# Reading the interface between a minibinder and a DUF503 protein

The target is a DUF503 domain-containing protein from Eubacteriales, and the sequence used may be just one domain of it.

Target sequence: MYIQAVKLTFKAEWVSSLKEKRMIVKGLISKASNKFNIAVAEVENQDIHTLITIGFCCISNSAVLCNSICDKVTDFLENNTDALLIETIREDDRLCESEF

Starting design, an 89-residue minibinder: QNNISKEQLTEKVIKRIIRKARKLAHKLAHGDEETRRLVRKLLRKVDRLEKYAEEGDDEKVLEAFNDIMDLMKDLHKRLNAIRAKKKAQ

Here is the predicted structure of the unmutated complex.
């Protein structure tokens, strides 16, 4: 089993309130979760209105497929907001039991 | 200060702001005269950013990037005002 977790930070300089930011974040998370079979949430910077940090993860039987899904989700999120993606952090892991 | 750090200013981030700035300029191409003036200023700054990035002048890249971010902040506010008018109609 292969897993990959991705943390994306976007900068939204024009956003002037936490209320305005929460609407943007809620919309992004809803769109991504409707299109992809992933877990997705705002994971950091909840109290900073000009920063949006979204984390998501995927699971696959193929490392190549897992990486491809994460690329597609990242591109989708970037293309569905006016906010600027400034940082991407990826962690991958392989969960398998030892054989003889 | 809304400035990006030097460490965050990767080739990918530079390409993204260029794309976002050009897309924003296109969305505001038919705005009022002041908006069009700011769009022209934005596009000149984008051209400078591309030139400085090709030359490898990291200090000028950072300066141009932050100038573009400041202009985009104002232009996004104008775009949101236009969107709010369309929604109310």
């Amino acid at each position: 089993m292969y897993i990959q977790a991705v943390k994306l930070t976007f900068k939204a300089e024009w956003v002037s309130s936490l209320k305005e930011k929460r609407m943007i974040v809620k919309g992004l998370i809803s769109k991504a979760s409707n299109k992809f079979n992933i877990a997705v949430a705002e994971v950091e910077n909840q109290d900073i209105h000009t920063l949006i940090t979204i984390g998501f993860c995927c699971i696959s039987n193929s490392a190549v497929l897992c990486n491809s899904i994460c690329d597609k989700v990242t591109d989708f999120l970037e293309n569905n907001t006016d906010a600027l993606l400034i940082e991407t952090i990826r962690e991958d892991d392989r969960l398998c039991e030892s054989e003889f | 200060q809304n400035n990006i750090s030097k460490e965050q200013l990767t080739e990918k981030v530079i390409k993204r702001i260029i794309r976002k700035a050009r897309k924003l300029a296109h969305k505001l191409a038919h705005g009022d005269e002041e908006t069009r003036r700011l769009v022209r200023k934005l596009l000149r700054k984008v051209d400078r950013l591309e030139k400085y990035a090709e030359e490898g002048d990291d200090e000028k890249v950072l300066e141009a990037f932050n100038d573009i971010m400041d202009l985009m902040k104002d232009l996004h506010k104008r775009l949101n005002a236009i969107r709010a008018k369309k929604k109310a109609q």

Every structure and binding outcome here comes from prediction, with nothing measured.

The binder faces the target with its first and third helices. On helix 1, Val13 and Ile17 rest against target Ile86 and Leu84, while Arg16, Arg19, Lys20 and Lys27 make polar contacts around target Glu78 and Asp82. From helix 3, Phe65 and Met69 also meet target Leu84, and Lys73 and His76 reach the target loop carrying Glu13 and Trp14.

All substitutions are in the binder. Each mutant is built on, and compared with, the best design so far, called the current lead.

## 1. p.Arg16Tyr/p.Lys20Gln

Arg16, on helix 1, forms a salt bridge with target Glu78 and hydrogen-bonds to the backbone of target Leu85, packing against both. Lys20 hydrogen-bonds to the target backbone at Glu78 and Thr81.

Predicted binding is much weaker, and the mutant is dropped. The model cannot place it reliably. Removing positive charge beside an acidic patch is a plausible cause, though either substitution could be responsible.

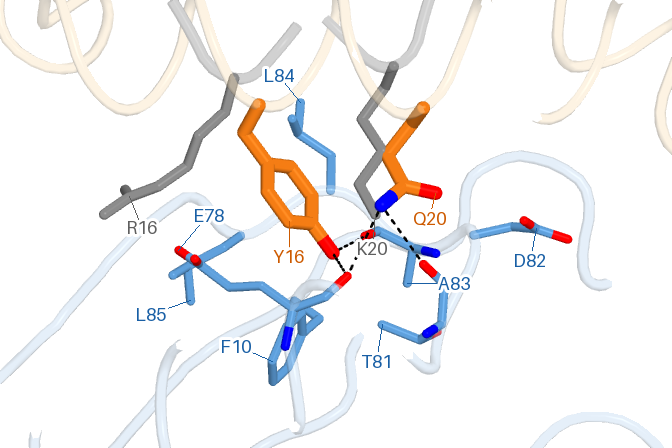
p.Arg16Tyr/p.Lys20Gln near target Glu78, Thr81 and Leu85, with old side chains in gray, new ones in orange and target residues in blue. In every panel, a dashed line is a polar contact in that particular model; the discussion ignores those that don't recur across predictions.

## 2. p.Gln1Asn/p.Glu54Gly

Neither Gln1, at the start of the N-terminal loop, nor Glu54, on helix 2, keeps a steady contact with the target.

Predicted binding is essentially unchanged, so the starting design remains the current lead. Asn1 only grazes target Lys11, and Gly54 stays out of the interface, which probably explains the indifference.

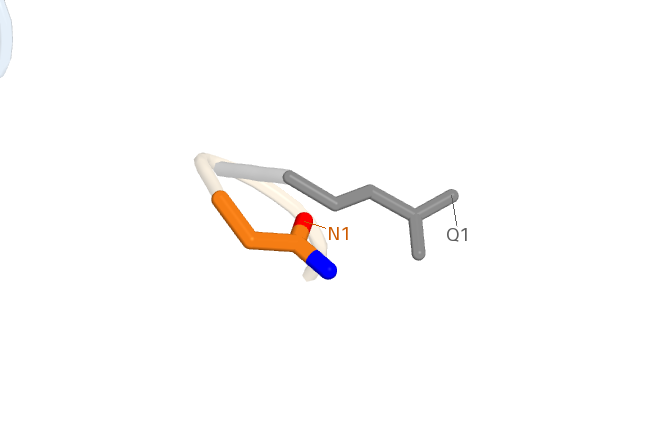
p.Gln1Asn, with no target residue close enough to draw.

## 3. p.Arg16Glu/p.Leu79Val

This mutant reverses the charge of Arg16, the partner of target Glu78, and shortens Leu79 on helix 3, which just brushes target Asp82.

The result is far weaker predicted binding, with no trustworthy docked structure, and neither change is kept. Glutamate facing glutamate would replace attraction with repulsion, making position 16 the likelier culprit.

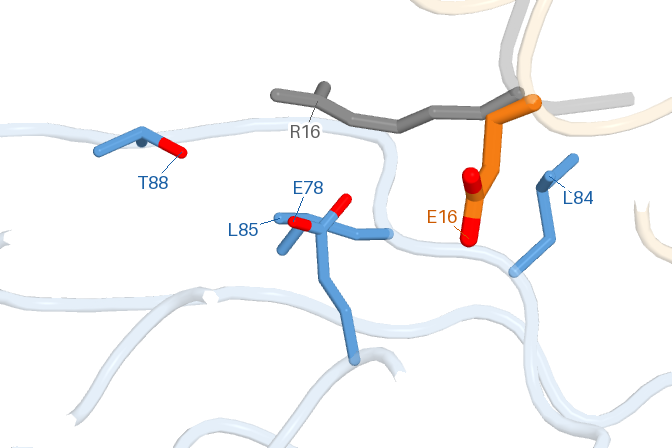
p.Arg16Glu beside target Glu78, Leu84 and Leu85.

## 4. p.Lys73Ala/p.Asn80Gln

Both sites lie on helix 3. Lys73 packs against target Glu13, and Asn80 lightly touches target Trp14 and Glu20.

Predicted binding holds about level, and the current lead stays. Ala73 contacts target Glu13 and Trp14, while the longer Gln80 hydrogen-bonds to target Glu20. An added hydrogen bond need not pay, since exposed polar groups already bond with water.

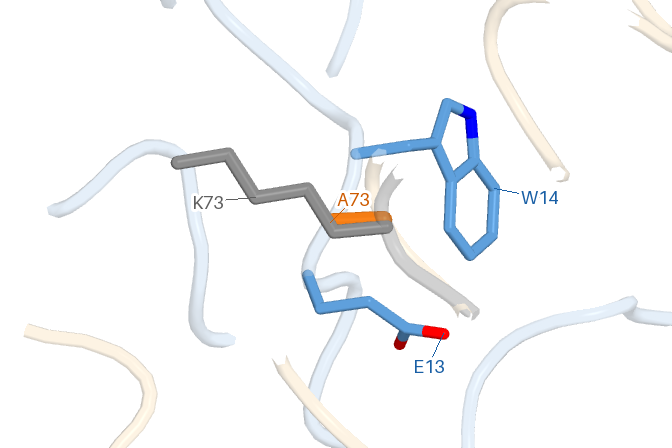
p.Lys73Ala next to target Glu13 and Trp14.

## 5. p.Gln8Tyr/p.Lys77His

Gln8, in the N-terminal loop, makes only glancing contact with target Ile86. Lys77, on helix 3, is similarly marginal against target Trp14.

Predicted binding is stronger, and this mutant becomes the current lead. Tyr8 packs on target Ile86 and Glu87, while His77 lies against target Trp14 and hydrogen-bonds to its backbone. Flat rings probably cover these surfaces better than flexible chains do, though their separate contributions are unknown.

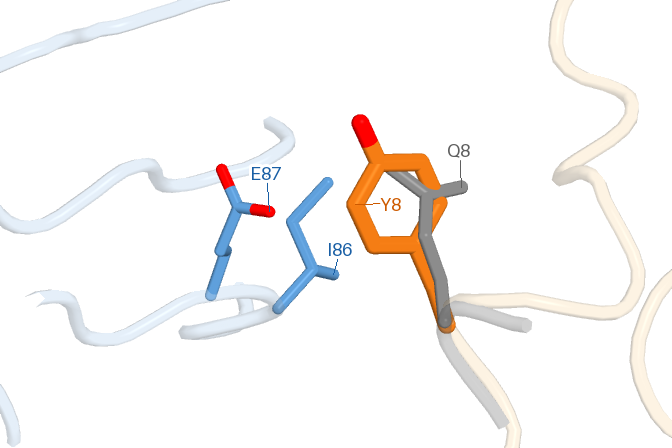
p.Gln8Tyr alongside target Ile86 and Glu87.

## 6. p.Asn2Tyr/p.Lys20Asn/p.Lys73His

Asn2 in the loop and Lys73 on helix 3 both lean on target Glu13. Lys20 reaches the target backbone at Glu78 and Thr81.

This combination leaves predicted binding much weaker and is discarded. Tyr2 packs on target Glu13 and Thr50, and His73 touches target Trp14 and bonds to the backbone of target Glu13. Asn20 bonds to the backbone of target Asp82 in place of the lysine's partners. Losing that lysine's reach and charge may outweigh the new contacts, but the other substitutions could also hurt.

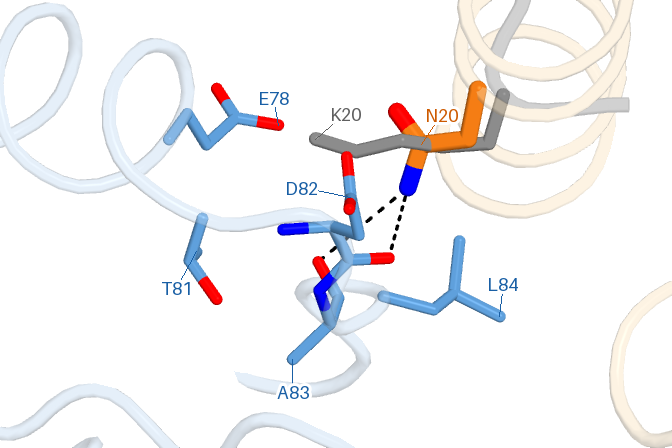
p.Lys20Asn near target Glu78, Thr81 and Asp82.

## 7. p.Arg16Glu/p.Phe65Leu

The charge reversal opposite target Glu78 now comes with a smaller side chain at Phe65, which packs on target Leu84 from helix 3.

Predicted binding is again far weaker, with no dependable pose, and the current lead stands. Every mutant replacing Arg16 has behaved this way, which points to the arginine, although it is never changed alone. Little can be concluded about Leu65.

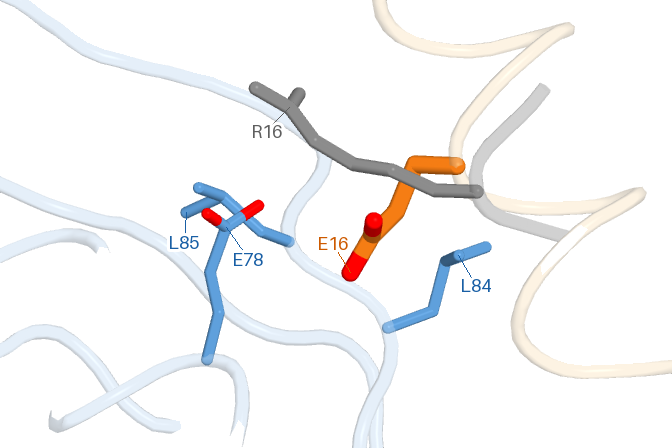
p.Arg16Glu with target Glu78, Leu84 and Leu85.

## 8. p.Ile17Leu/p.Lys27Arg

Both substitutions are conservative and on helix 1. Ile17 packs against target Leu84, and Lys27 forms a salt bridge with target Asp82.

The pair gives stronger predicted binding and is carried forward. Leu17 and Arg27 keep the same partners, and Asn2 loses its packing on target Glu13, so the contacts do not explain the gain. Leucine suits helices better than isoleucine, and arginine can engage a carboxylate more broadly than lysine; either might help.

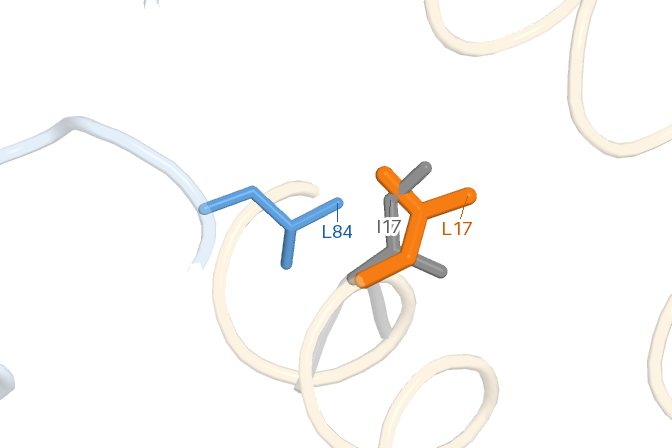
p.Ile17Leu against target Leu84.

## 9. p.Leu17Val/p.Met69Asn

Leu17 and Met69 converge on target Leu84 from different helices, and Met69 also touches target Lys11 and Glu13.

Predicted binding is weaker, so both are rejected. Val17 still reaches target Leu84, but Asn69 has no steady partner. Tyr8 slips off target Ile86, and the salt bridge to target Glu78 passes from Arg16 to Lys20. Shorter side chains probably leave the hydrophobic centre underfilled and let the binder shift.

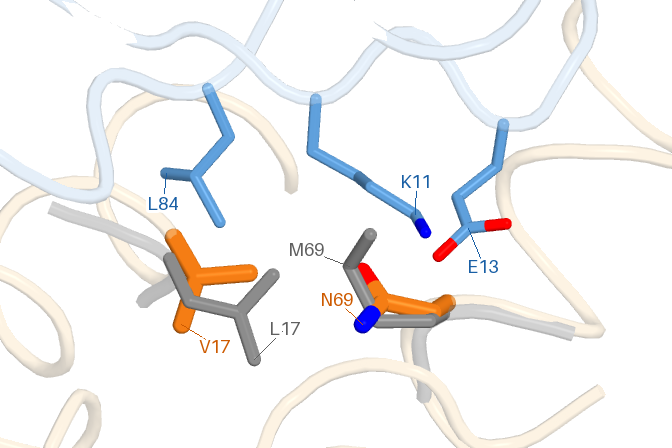
p.Leu17Val/p.Met69Asn around target Lys11, Glu13 and Leu84.

## 10. p.Asn3Gln/p.Lys73Phe

Asn3, in the N-terminal loop, has no lasting target contact. Lys73 lies against target Glu13.

Here predicted binding comes out weaker, and the current lead is retained. Gln3 remains unengaged, Phe73 packs on target Glu13 and Trp14, and Asn2 regains target Glu13. These contacts give no clear reason for the decline, though a large hydrophobic ring may sit poorly beside the target's carboxylate.

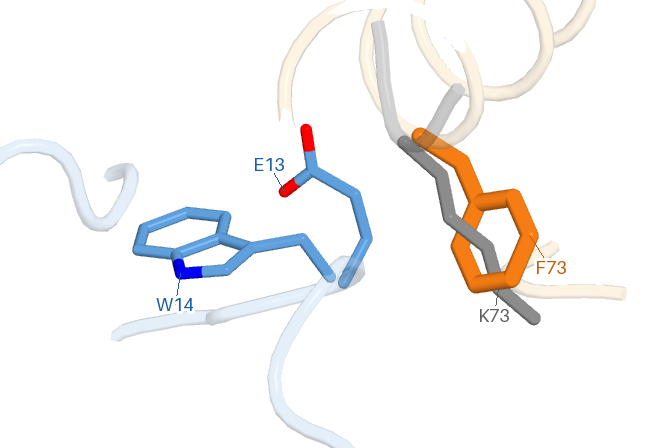
p.Lys73Phe beside target Glu13 and Trp14.

## 11. p.Glu54Gly/p.Lys73Ala

Two earlier substitutions are combined, at Glu54 outside the interface and at Lys73 against target Glu13.

There is no appreciable change in predicted binding, and neither is adopted. Ala73 touches target Glu13 and Trp14, Asn2 returns to target Glu13, and Lys20 trades its backbone bond at target Glu78 for one at target Ala83. The lysine at position 73 appears dispensable.

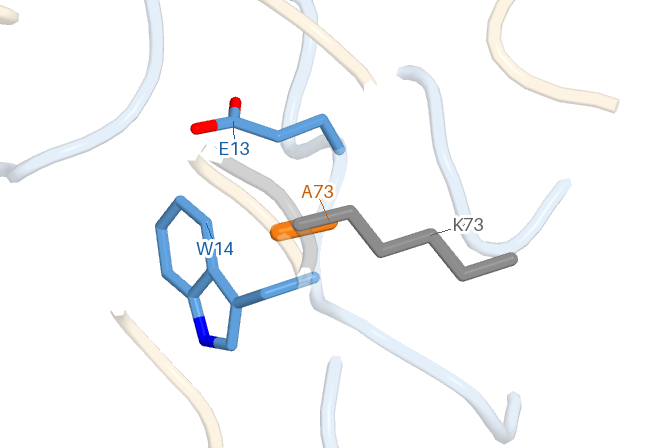
p.Lys73Ala facing target Glu13 and Trp14.

## 12. p.Ile4Trp/p.Lys73Leu

Ile4, in the N-terminal loop, packs against target Lys11 and Ile86, while Lys73 still meets target Glu13.

Predicted binding turns out much weaker, and the mutant is set aside. Trp4 keeps the isoleucine's partners and Leu73 touches target Glu13 and Trp14, but Tyr8 loses target Glu87 and Phe65 loses target Leu84. Bulk at either site may prop the surfaces apart.

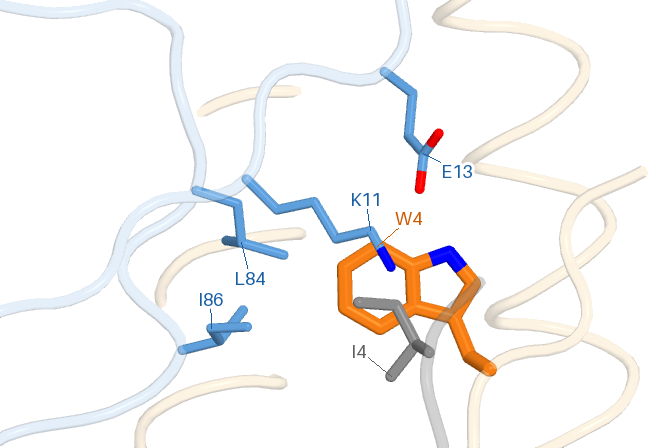
p.Ile4Trp near target Lys11, Leu84 and Ile86.

## 13. p.Lys41Glu/p.Ala64Val/p.Lys73Ala

Lys41 on helix 2 and Ala64 on helix 3 make no steady target contact. Lys73 packs on target Glu13.

With all three changed, predicted binding is stronger, giving a new current lead. Glu41 and Val64 stay clear of the target, while Ala73, Asn2 and Lys20 rearrange as in mutant 11. Since that mutant brought no gain, these contacts cannot readily explain this one. An indirect effect of Glu41 or Val64 on the binder's fold is possible.

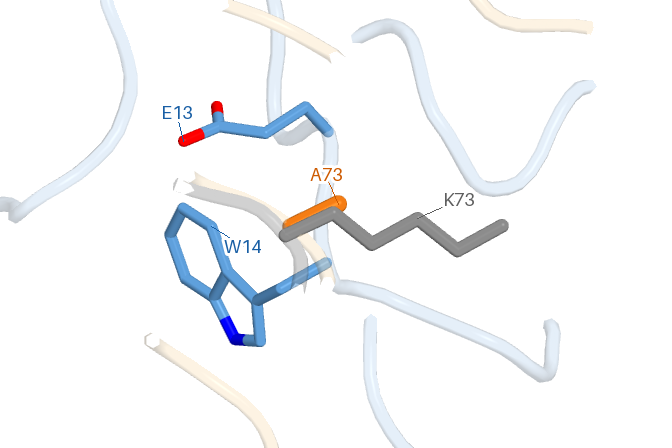
p.Lys73Ala with target Glu13 and Trp14.

## 14. p.Tyr8Trp/p.Leu17Met/p.Met72Phe

Tyr8 covers target Ile86 and Glu87, Leu17 meets target Leu84, and Met72 on helix 3 packs against target Glu13.

Much weaker predicted binding rules this mutant out. Met17 still meets target Leu84, but Trp8 holds only target Ile86, Phe72 has no steady partner, and Asn2 leaves target Lys11 and Glu13. Arg83 gains a salt bridge to target Asp82 and Lys20 a backbone bond to target Glu78, apparently too little to offset the poorer packing.

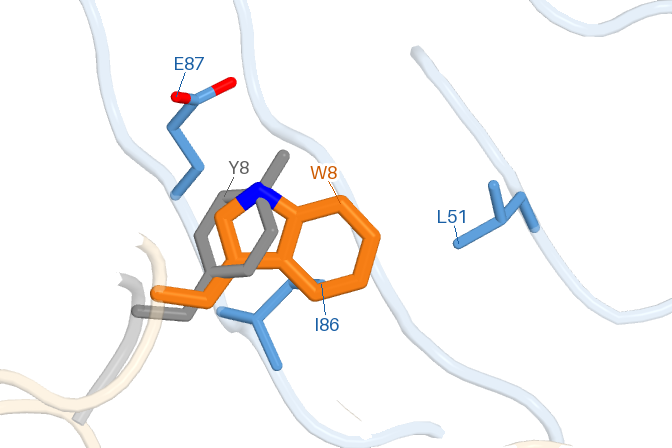
p.Tyr8Trp near target Leu51, Ile86 and Glu87.

## 15. p.Arg27Asn/p.His77Gln

Arg27 pairs with target Asp82. His77 packs on target Trp14 and hydrogen-bonds to its backbone.

Predicted binding stays about the same, as does the current lead. Asn27 gives up the salt bridge, and Gln77 keeps the hydrogen bond without the packing. Neither lost contact seems essential, hinting that Tyr8 and Leu17 may account for more of the earlier gains than their companions.

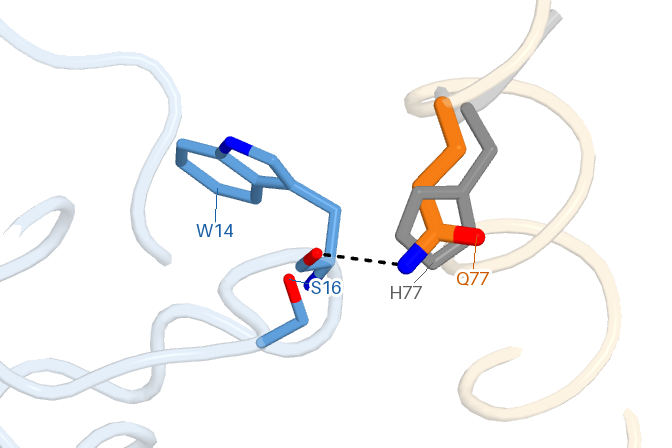
p.His77Gln beside target Trp14 and Ser16.

## 16. p.Val13Ile/p.Leu17Met/p.His77Asn

Val13 and Leu17 rest on target Ile86 and Leu84 respectively, and His77 engages target Trp14.

Predicted binding is far weaker, and nothing is kept. Ile13 retains its partner, but Met17 and Asn77 barely reach theirs. Met69 loses target Leu84, Ile4 loses target Lys11, and Lys20 moves its backbone bond from target Ala83 to Glu78. Both Met17 mutants fare badly, suggesting that shape matters here, though asparagine may also be too short for the bond that histidine and glutamine make.

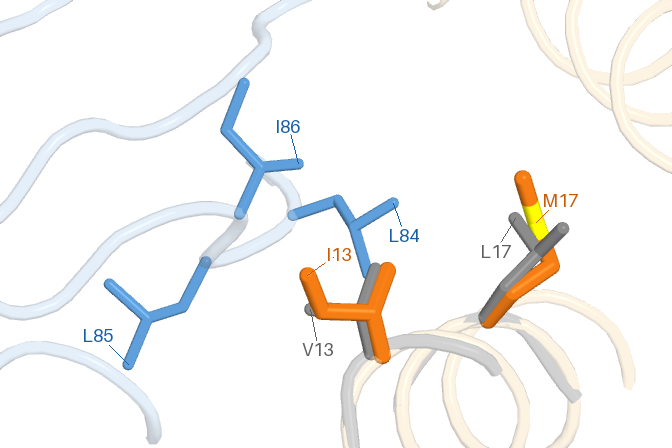
p.Val13Ile/p.Leu17Met along target Leu84, Leu85 and Ile86.

## The final design

The best design overall is mutant 13, with much stronger predicted binding than the start and a confidently modelled interface. It carries p.Gln8Tyr/p.Ile17Leu/p.Lys27Arg/p.Lys41Glu/p.Ala64Val/p.Lys73Ala/p.Lys77His.

Final sequence: QNNISKEYLTEKVIKRLIRKARKLAHRLAHGDEETRRLVRELLRKVDRLEKYAEEGDDEKVLEVFNDIMDLMADLHHRLNAIRAKKKAQ

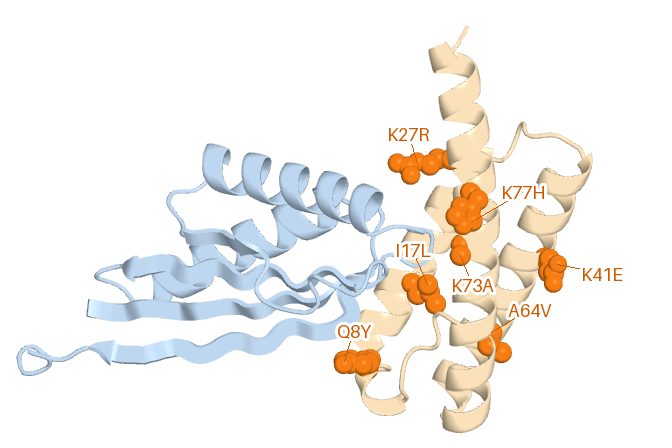
The final complex, with the target pale blue, the binder pale orange and side chains differing from the start as orange spheres.

## What this target wants from a binder

The predictions favor close hydrophobic packing over the target strand bearing Leu84 and Ile86. Binder Leu17, Phe65 and Met69 surround the former, while Ile4, Tyr8 and Val13 cover the latter. They also favor long, positive side chains near target Glu78, especially binder Arg16 and Lys20, accompanied by Arg19.

At the target's Glu13 and Trp14 loop, the favored arrangement uses binder Asn2, Met72 and His76, with alanine or lysine at 73 and a hydrogen-bond donor as long as histidine or glutamine at 77. The salt bridge to target Asp82 from position 27 looks optional.

The predictions disfavor replacing binder Arg16 or Lys20, shortening Met69, using valine or methionine at 17, and adding bulky rings or hydrophobes at 4, 72 or 73. Because substitutions always came in groups, each of these preferences remains an inference.